# Side-chain replacements in an antibody Fv against an actinomycete cupin

The target was a cupin from Actinomycetes: MTRVRRLADVDVPVEALPSDEVVAGAPAAGTVALATIGGAEVGLWRMTEGTATDVEVDEAFVVLSGRATIRFAGGEAIEIASGDLVTLVAGERTEWTVHEALTKLYVA

The starting Fv, numbered sequentially along each chain: VH: QVQLVQSGAEVKKPGSSVKVSCKASGGIFEQYVIHWVRQAPGQGLEWIGRIQIQIDETNYNQKFKGRATITADKSTSTAYMELSSLRSEDTAVYYCARGQIKLRLPLDYWGQGTLVTVSS VL: QIQLTQSPSSLSASVGDRVTITCSASSSIRYLYWYQQKPGKAPKAWIYYASNLQSGVPSRFSGSGSGTDYTLTISSLQPEDFATYYCQQSERHLSTFGGGTKVEIK

The two are predicted to dock like this:
Amino acid sequence: MTRVRRLADVDVPVEALPSDEVVAGAPAAGTVALATIGGAEVGLWRMTEGTATDVEVDEAFVVLSGRATIRFAGGEAIEIASGDLVTLVAGERTEWTVHEALTKLYVA
Amino acid sequence: QVQLVQSGAEVKKPGSSVKVSCKASGGIFEQYVIHWVRQAPGQGLEWIGRIQIQIDETNYNQKFKGRATITADKSTSTAYMELSSLRSEDTAVYYCARGQIKLRLPLDYWGQGTLVTVSS
Amino acid sequence: QIQLTQSPSSLSASVGDRVTITCSASSSIRYLYWYQQKPGKAPKAWIYYASNLQSGVPSRFSGSGSGTDYTLTISSLQPEDFATYYCQQSERHLSTFGGGTKVEIK
Repeated sequence: MTRVRRLADVDVPVEALPSDEVVAGAPAAGTVALATIGGAEVGLWRMTEGTATDVEVDEAFVVLSGRATIRFAGGEAIEIASGDLVTLVAGERTEWTVHEALTKLYVA
Repeated sequence: QVQLVQSGAEVKKPGSSVKVSCKASGGIFEQYVIHWVRQAPGQGLEWIGRIQIQIDETNYNQKFKGRATITADKSTSTAYMELSSLRSEDTAVYYCARGQIKLRLPLDYWGQGTLVTVSS
Repeated sequence: QIQLTQSPSSLSASVGDRVTITCSASSSIRYLYWYQQKPGKAPKAWIYYASNLQSGVPSRFSGSGSGTDYTLTISSLQPEDFATYYCQQSERHLSTFGGGTKVEIK
């Protein structure tokens, strides 16, 4: 069991998002699972520049690097960057515009 | 595109074991969560278990705990499910499946299925 | 393990009918999925998170529910909707399927 993870040393390989999710650009995304705590997965997610749609799960995350705008189906939009803590609710329909390739630490 | 190709049909005697393989192509295998699901003739879907490949974490339907073993080999991009102490009621088509990378579910990529027949 | 009970186990309906299928969980769940399966084929993902249609699923399909009680509704049944429908839940990385509902067209 590894108690300490140096997140800067953890690569998050990405692959092109499915074309039916892509709104603009050629974004790619990927995940690296790191641990499971109390039934929740802790890991890293990365998305490169572009715009894509998503449907969310119950999740909390901290942005480690990058910048994005998240637009919610109800019209709300939020700007996120390194150091921001964000919560998402399962079933929320979103559109992510990644302005600078983003890596987040998530618990979901 | 992601593709899952399973090993061929097997005929087994009661009391023996079977190991079904599921080779993945397209995408990044280490990021996958592979599920195993079976379907006996004329019956519904039955979840056997899953493996989160990155951290080698497995979870099993309690019904199969002690008989099912799910593993993965990153070097060959292949997941395996082994079922021991086979009985005639284990006759079924065995599927491997993967969910969307971000969502883990629902299971939107399925192998072609492997028929396992257990008879004397 | 959480048990899912689907009802009815089978039904027959005419083209154009409204069809409702239920899935009841033995305890509260957060994530419910629906699959369509035609004979001889692997299941297809159909609805996720109770109410979200997979890409390509016709708008006559809808899903609803929360907690323990979930439904799949076909507002106007079409010939291509002849299939068996399964619900699936996942909690804490453990999963179960419902017993299935076979929809037959009269």

All structures and outcomes here were predicted by a model, and none was tested experimentally.

## Trial 1: heavy-chain I28L/light-chain Y48D

The predicted outcome of heavy-chain I28L/light-chain Y48D was a loss of binding. I28, in CDR-H1, had rested against target P13 and E15, while the framework residue Y48 lay against target V55.

The variant could not be placed reliably, so its contacts were unknown. A charged aspartate seemed a poor partner for valine, but either replacement could have been responsible. The starting design remained the running best.

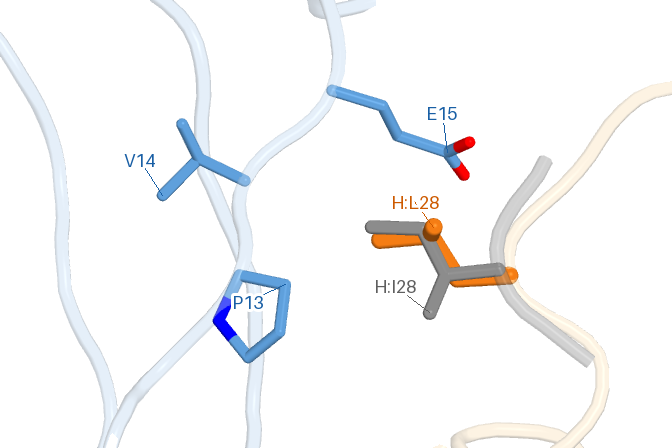
Heavy-chain I28L, with the old side chain in gray, the new one in orange and target P13, V14 and E15 in blue. Only one of the repeated predictions is pictured each time, with dashes for its possible hydrogen bonds; the discussion ignores those that don't recur across predictions.

## Trial 2: light-chain Y48N/N52D

Per the model, light-chain Y48N/N52D probably lowered affinity sharply. Both original residues had touched target V55, and N52, in CDR-L2, had also hydrogen-bonded to target R93.

Aspartate could in principle pair with arginine, but the modelled arrangement was too uncertain to show this. Both trials so far had removed the Y48 ring, suggesting that it mattered, although neither isolated it. The pair was dropped.

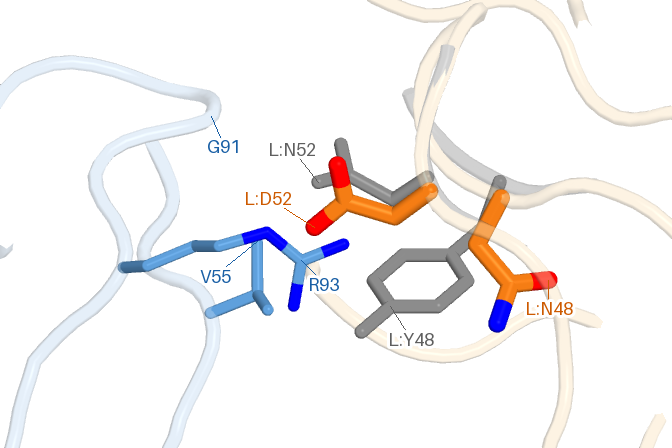
Light-chain Y48N/N52D near target V55, G91 and R93, with the variant superimposed on the earlier design's pose.

## Trial 3: heavy-chain L103K

Heavy-chain L103K was modelled as a probable improvement. This CDR-H3 leucine had only grazed target D54, V55 and V57, and the lysine merely brushed V57.

The larger changes lay elsewhere. Heavy-chain K102 gained a salt bridge to target E59 and a hydrogen bond from its backbone to target E41. Heavy-chain Q54 bonded to the backbone of target A33, while light-chain R92 lost contact with target G39. The benefit may therefore have been indirect, through a resettling of the loop. L103K entered the running best.

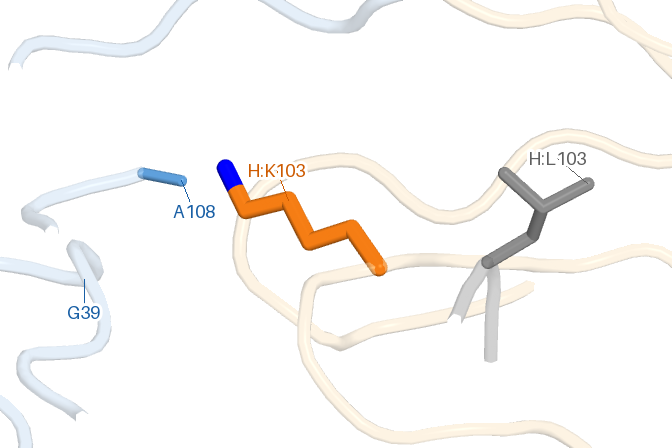
Heavy-chain L103K with target G39 and A108, the old binder superimposed on the new pose.

## Trial 4: heavy-chain I101L

My read on the prediction for heavy-chain I101L: probably no real difference in affinity. Both side chains at this CDR-H3 position lay against target T31 and A33. Isoleucine and leucine differ mainly in where they branch, and this surface apparently accepted either shape. The running best kept I101.

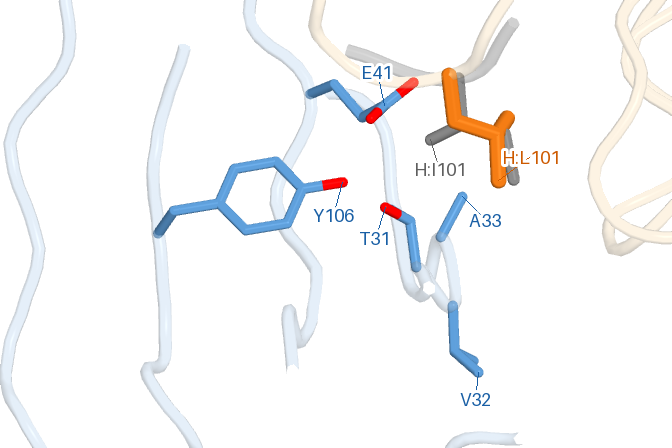
Heavy-chain I101L with target T31, V32, A33, E41 and Y106.

## Trial 5: heavy-chain Q54D

The computed outcome of heavy-chain Q54D was weaker binding. In CDR-H2, aspartate preserved the hydrogen bond to the backbone of target A33 but gave up glutamine's contact with target V32. Heavy-chain I55 also came away from target L34 and A35, and heavy-chain Q31 no longer nestled against target T31.

The shorter, charged side chain probably suited this largely nonpolar strand less well. Keeping a hydrogen bond was not enough, and Q54 stayed.

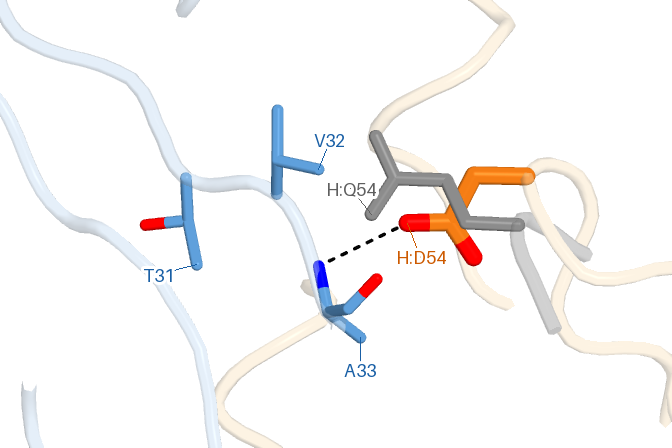
Heavy-chain Q54D beside target T31, V32 and A33.

## Trial 6: light-chain H93F

According to the model, light-chain H93F probably boosted affinity. The CDR-L3 histidine had hydrogen-bonded to the backbone of target G39. Phenylalanine could not make that bond, but its ring spread across target T36, G39, A40 and E41.

Broader surface contact appeared to outweigh the lost polar interaction. F93 joined heavy-chain K103 in the running best.

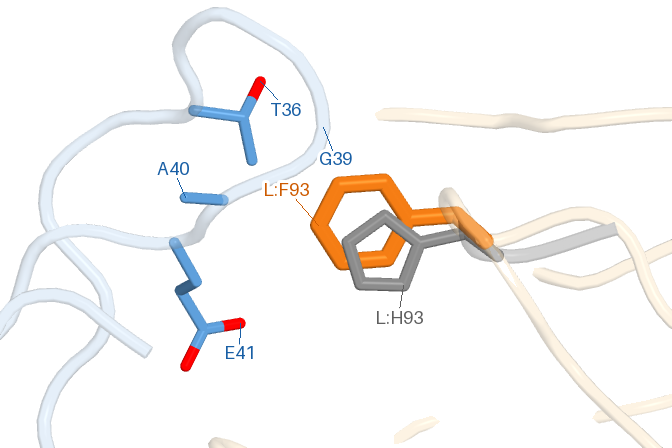
Light-chain H93F with target T36, G39, A40 and E41.

## Trial 7: light-chain Y31W

For light-chain Y31W, the prediction was a probable impairment, and a large one. The CDR-L1 tyrosine had fitted against target V57 and A90 while hydrogen-bonding to the backbone of target D58. Tryptophan retained only a glancing contact with D58, and heavy-chain K102 lost touch with target A108.

The bulkier ring system probably could not occupy the same niche, and it lacked tyrosine's hydroxyl. Y31 was retained.

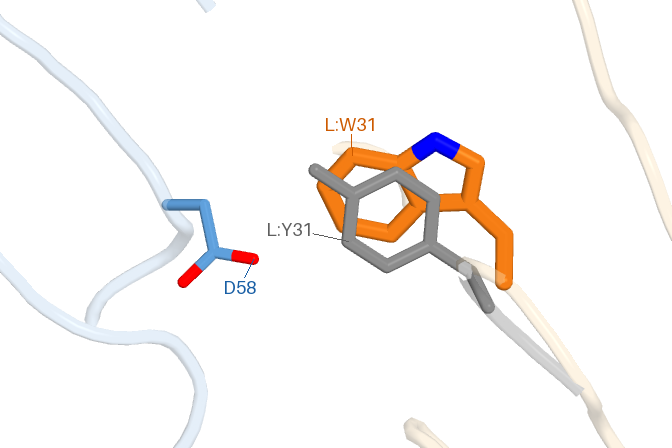
Light-chain Y31W near target D58, with the old binder superimposed on the new pose.

## Trial 8: heavy-chain K102H

I read the modelled result for heavy-chain K102H as a probable gain in affinity. The CDR-H3 lysine had formed a salt bridge with target E59 and touched target Y106 and A108, but it also sat near the positive charge of target K104.

Histidine kept the backbone hydrogen bond to target E41, hydrogen-bonded to E59 and settled among target T31, W45, E59 and Y106. A mostly neutral ring plausibly eased the repulsion while suiting these aromatic neighbours. Elsewhere, heavy-chain I101 reached target V32, while heavy-chain Q54 and K103 lost hydrogen bonds to the backbones of target A33 and V55, respectively. H102 was carried forward.

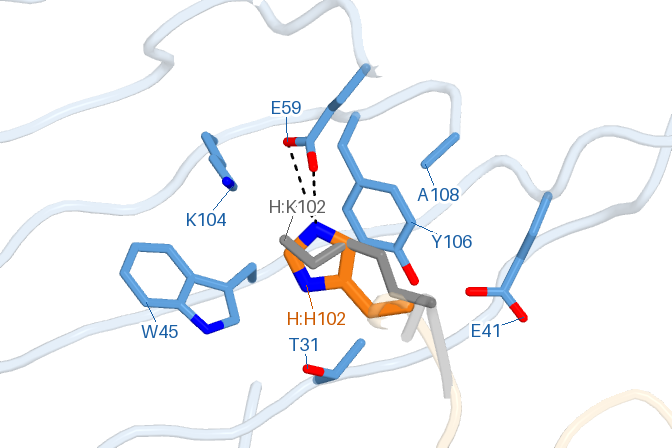
Heavy-chain K102H among target T31, E41, W45, E59, K104, Y106 and A108.

## Trial 9: heavy-chain Q52N

The expected outcome of heavy-chain Q52N was no real change in binding. In the running best, this CDR-H2 glutamine only skimmed target A33 and E41, and the shorter asparagine did likewise. Target E15 gained hydrogen bonds to heavy-chain Y32 and the backbone of heavy-chain I28, but these brought no evident advantage. Q52 remained.

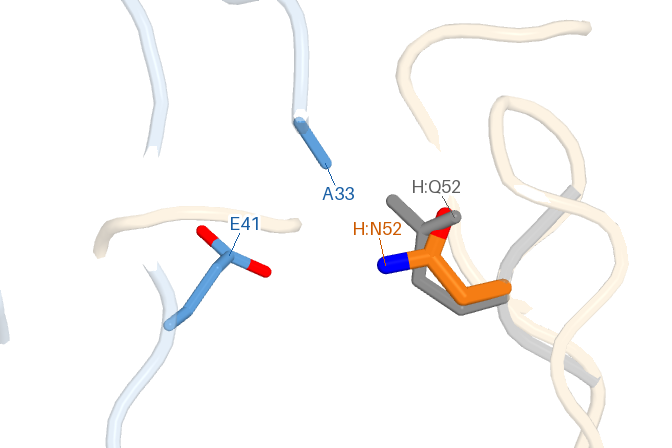
Heavy-chain Q52N near target A33 and E41.

## Trial 10: heavy-chain H102N

Per the model, heavy-chain H102N probably lowered affinity. Asparagine still met target T31 and Y106, but it lost histidine's contact with target W45, its interactions with target E59 and the backbone hydrogen bond to target E41.

Since asparagine is also neutral and polar, avoiding a positive charge seemed to be only part of histidine's advantage. The ring's size and shape probably mattered too. The running best kept H102.

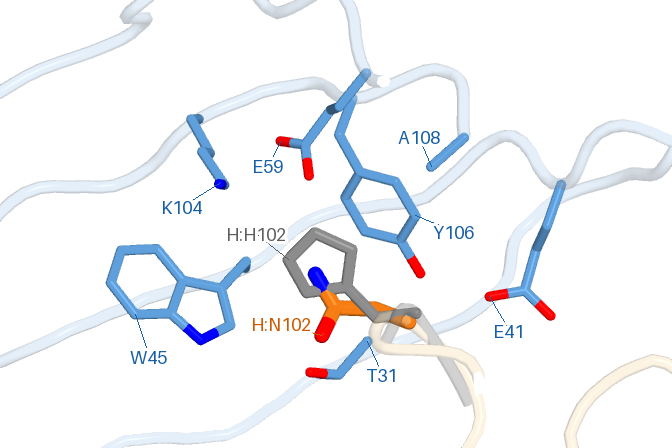
Heavy-chain H102N with target T31, E41, W45, E59, K104, Y106 and A108.

## Trial 11: heavy-chain H102I

Heavy-chain H102I was computed to be a probable impairment. Isoleucine preserved contact with target T31, W45 and Y106, but the hydrogen bonds to target E59 and E41 disappeared. Heavy-chain Q54 regained its bond to the backbone of target A33, while heavy-chain I101 left target V32.

Taken with lysine and asparagine, this suggested that the site preferred a residue able both to lie against W45 and to offer E59 a polar partner. H102 again stayed.

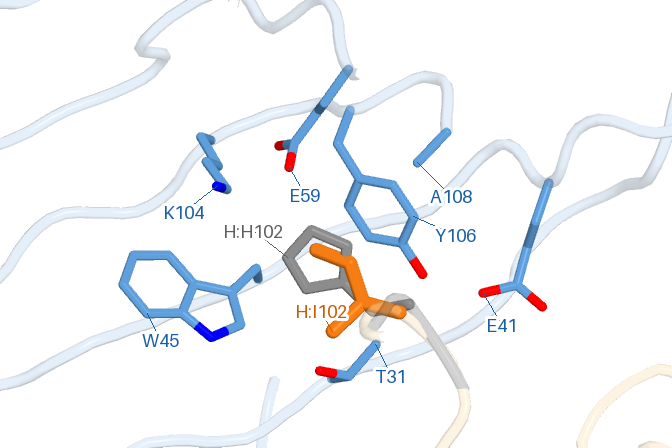
Heavy-chain H102I among target T31, E41, W45, E59, K104, Y106 and A108.

## Trial 12: light-chain Y31F

My read on the prediction for light-chain Y31F: probably a loss in affinity. Phenylalanine stayed against target V57 but lost the contact with target A90 and the hydrogen bond to the backbone of target D58. A restored bond between heavy-chain K103 and the backbone of target V55 did not compensate.

Because this replacement removed only the hydroxyl, it pointed to that group's value more cleanly than tryptophan had. The running best was unchanged.

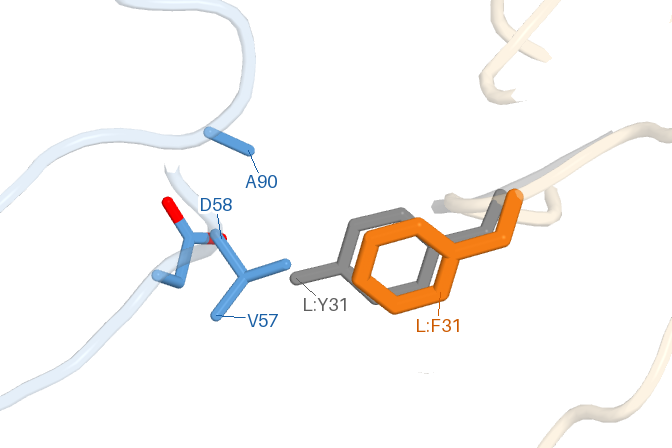
Light-chain Y31F beside target V57, D58 and A90.

## Trial 13: light-chain F93E

The predicted outcome of light-chain F93E was a loss of binding. Phenylalanine had covered target T36, G39 and A40, whereas glutamate scarcely reached G39. Heavy-chain E57 also stopped leaning on T36, although heavy-chain I28 picked up target V14.

Losing the ring's broad surface was the likely cause, and a negative charge near target E41 may have added to it. F93 was kept.

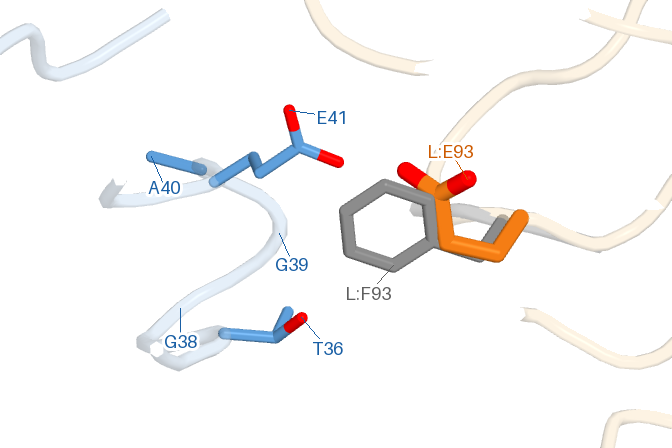
Light-chain F93E with target T36, G38, G39, A40 and E41.

## Trial 14: heavy-chain I101Q/light-chain Y49F

In the model, heavy-chain I101Q/light-chain Y49F probably raised affinity. I101 had rested on target T31, V32 and A33, while glutamine lay against target E41 instead. In CDR-L2, F49 kept tyrosine's contacts with target V55 and V57.

Heavy-chain I28 gained contact with target V14, and both its backbone and heavy-chain Y32 hydrogen-bonded to target E15. In exchange, heavy-chain H102 lost its backbone bond to E41 and its close fit against target E59, and heavy-chain R104 lost a bond to the backbone of target G39.

These shifts did not clearly explain the gain, since the same E15 bonds had appeared without benefit in trial 9. Neither replacement was tested alone, and both entered the running best.

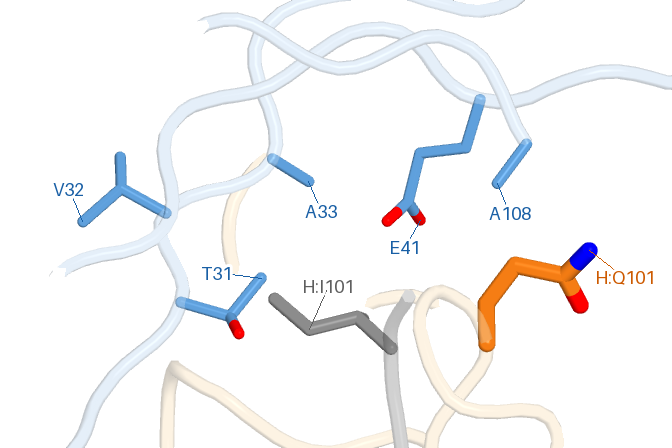
Heavy-chain I101Q with target T31, V32, A33, E41 and A108.

## Trial 15: heavy-chain E57D

Heavy-chain E57D came out of the model as a probable wash. The CDR-H2 glutamate had touched and hydrogen-bonded to target T36, which the shorter aspartate hardly reached. Light-chain R92 regained contact with target G39, so either the changes offset each other or the T36 bond contributed little. E57 was retained.

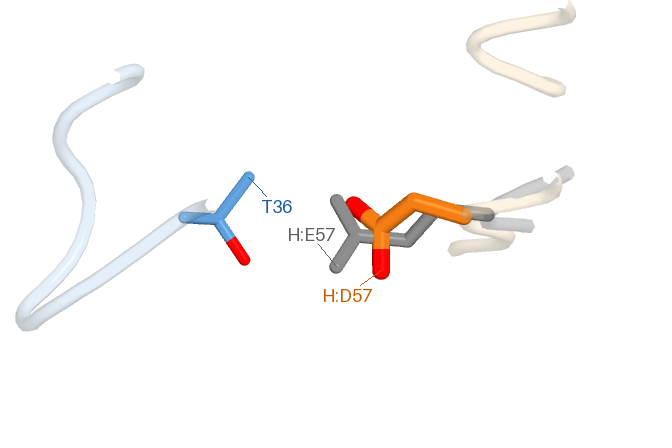
Heavy-chain E57D beside target T36.

## The overall best design

The best design came from trial 14 and was predicted to bind far better than the start, with a confidently modelled interface. It carried heavy-chain I101Q/K102H/L103K and light-chain Y49F/H93F.

Its sequence was: VH: QVQLVQSGAEVKKPGSSVKVSCKASGGIFEQYVIHWVRQAPGQGLEWIGRIQIQIDETNYNQKFKGRATITADKSTSTAYMELSSLRSEDTAVYYCARGQQHKRLPLDYWGQGTLVTVSS VL: QIQLTQSPSSLSASVGDRVTITCSASSSIRYLYWYQQKPGKAPKAWIYFASNLQSGVPSRFSGSGSGTDYTLTISSLQPEDFATYYCQQSERFLSTFGGGTKVEIK

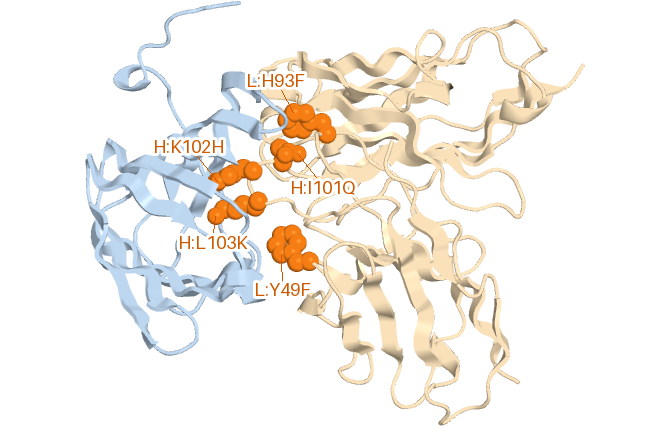
The whole final complex, with the target in pale blue, the binder in pale orange and the side chains that differ from the start as orange spheres.

## What this target wanted from a binder

In CDR-H3, the predictions favored histidine at heavy-chain 102, where a polar ring could meet target W45 and Y106 while hydrogen-bonding to target E59. They preferred lysine to leucine at heavy-chain 103, which in the final model formed a salt bridge with target D54 despite lying near target K104. Along the target strand from V32 to A35, they favored glutamine over aspartate at heavy-chain 54, beside the nonpolar heavy-chain I55.

On the light chain, they favored aromatic residues: tyrosine at 31, with its hydroxyl available to the backbone of target D58, and phenylalanine at 93, spread over target T36, G39 and A40. Light-chain Y48 and N52 around target V55 looked worth preserving, although they were changed only in paired replacements. Likewise, heavy-chain Q101 and light-chain F49 were supported only together. Conservative replacements at heavy-chain 52, 57 and 101 made little difference.

The predictions argued against enlarging light-chain Y31 or removing its hydroxyl, and against giving up the ring at heavy-chain 102. They also disfavored trading a well-fitted neutral side chain for an acidic one, most clearly at heavy-chain 54 and light-chain 93.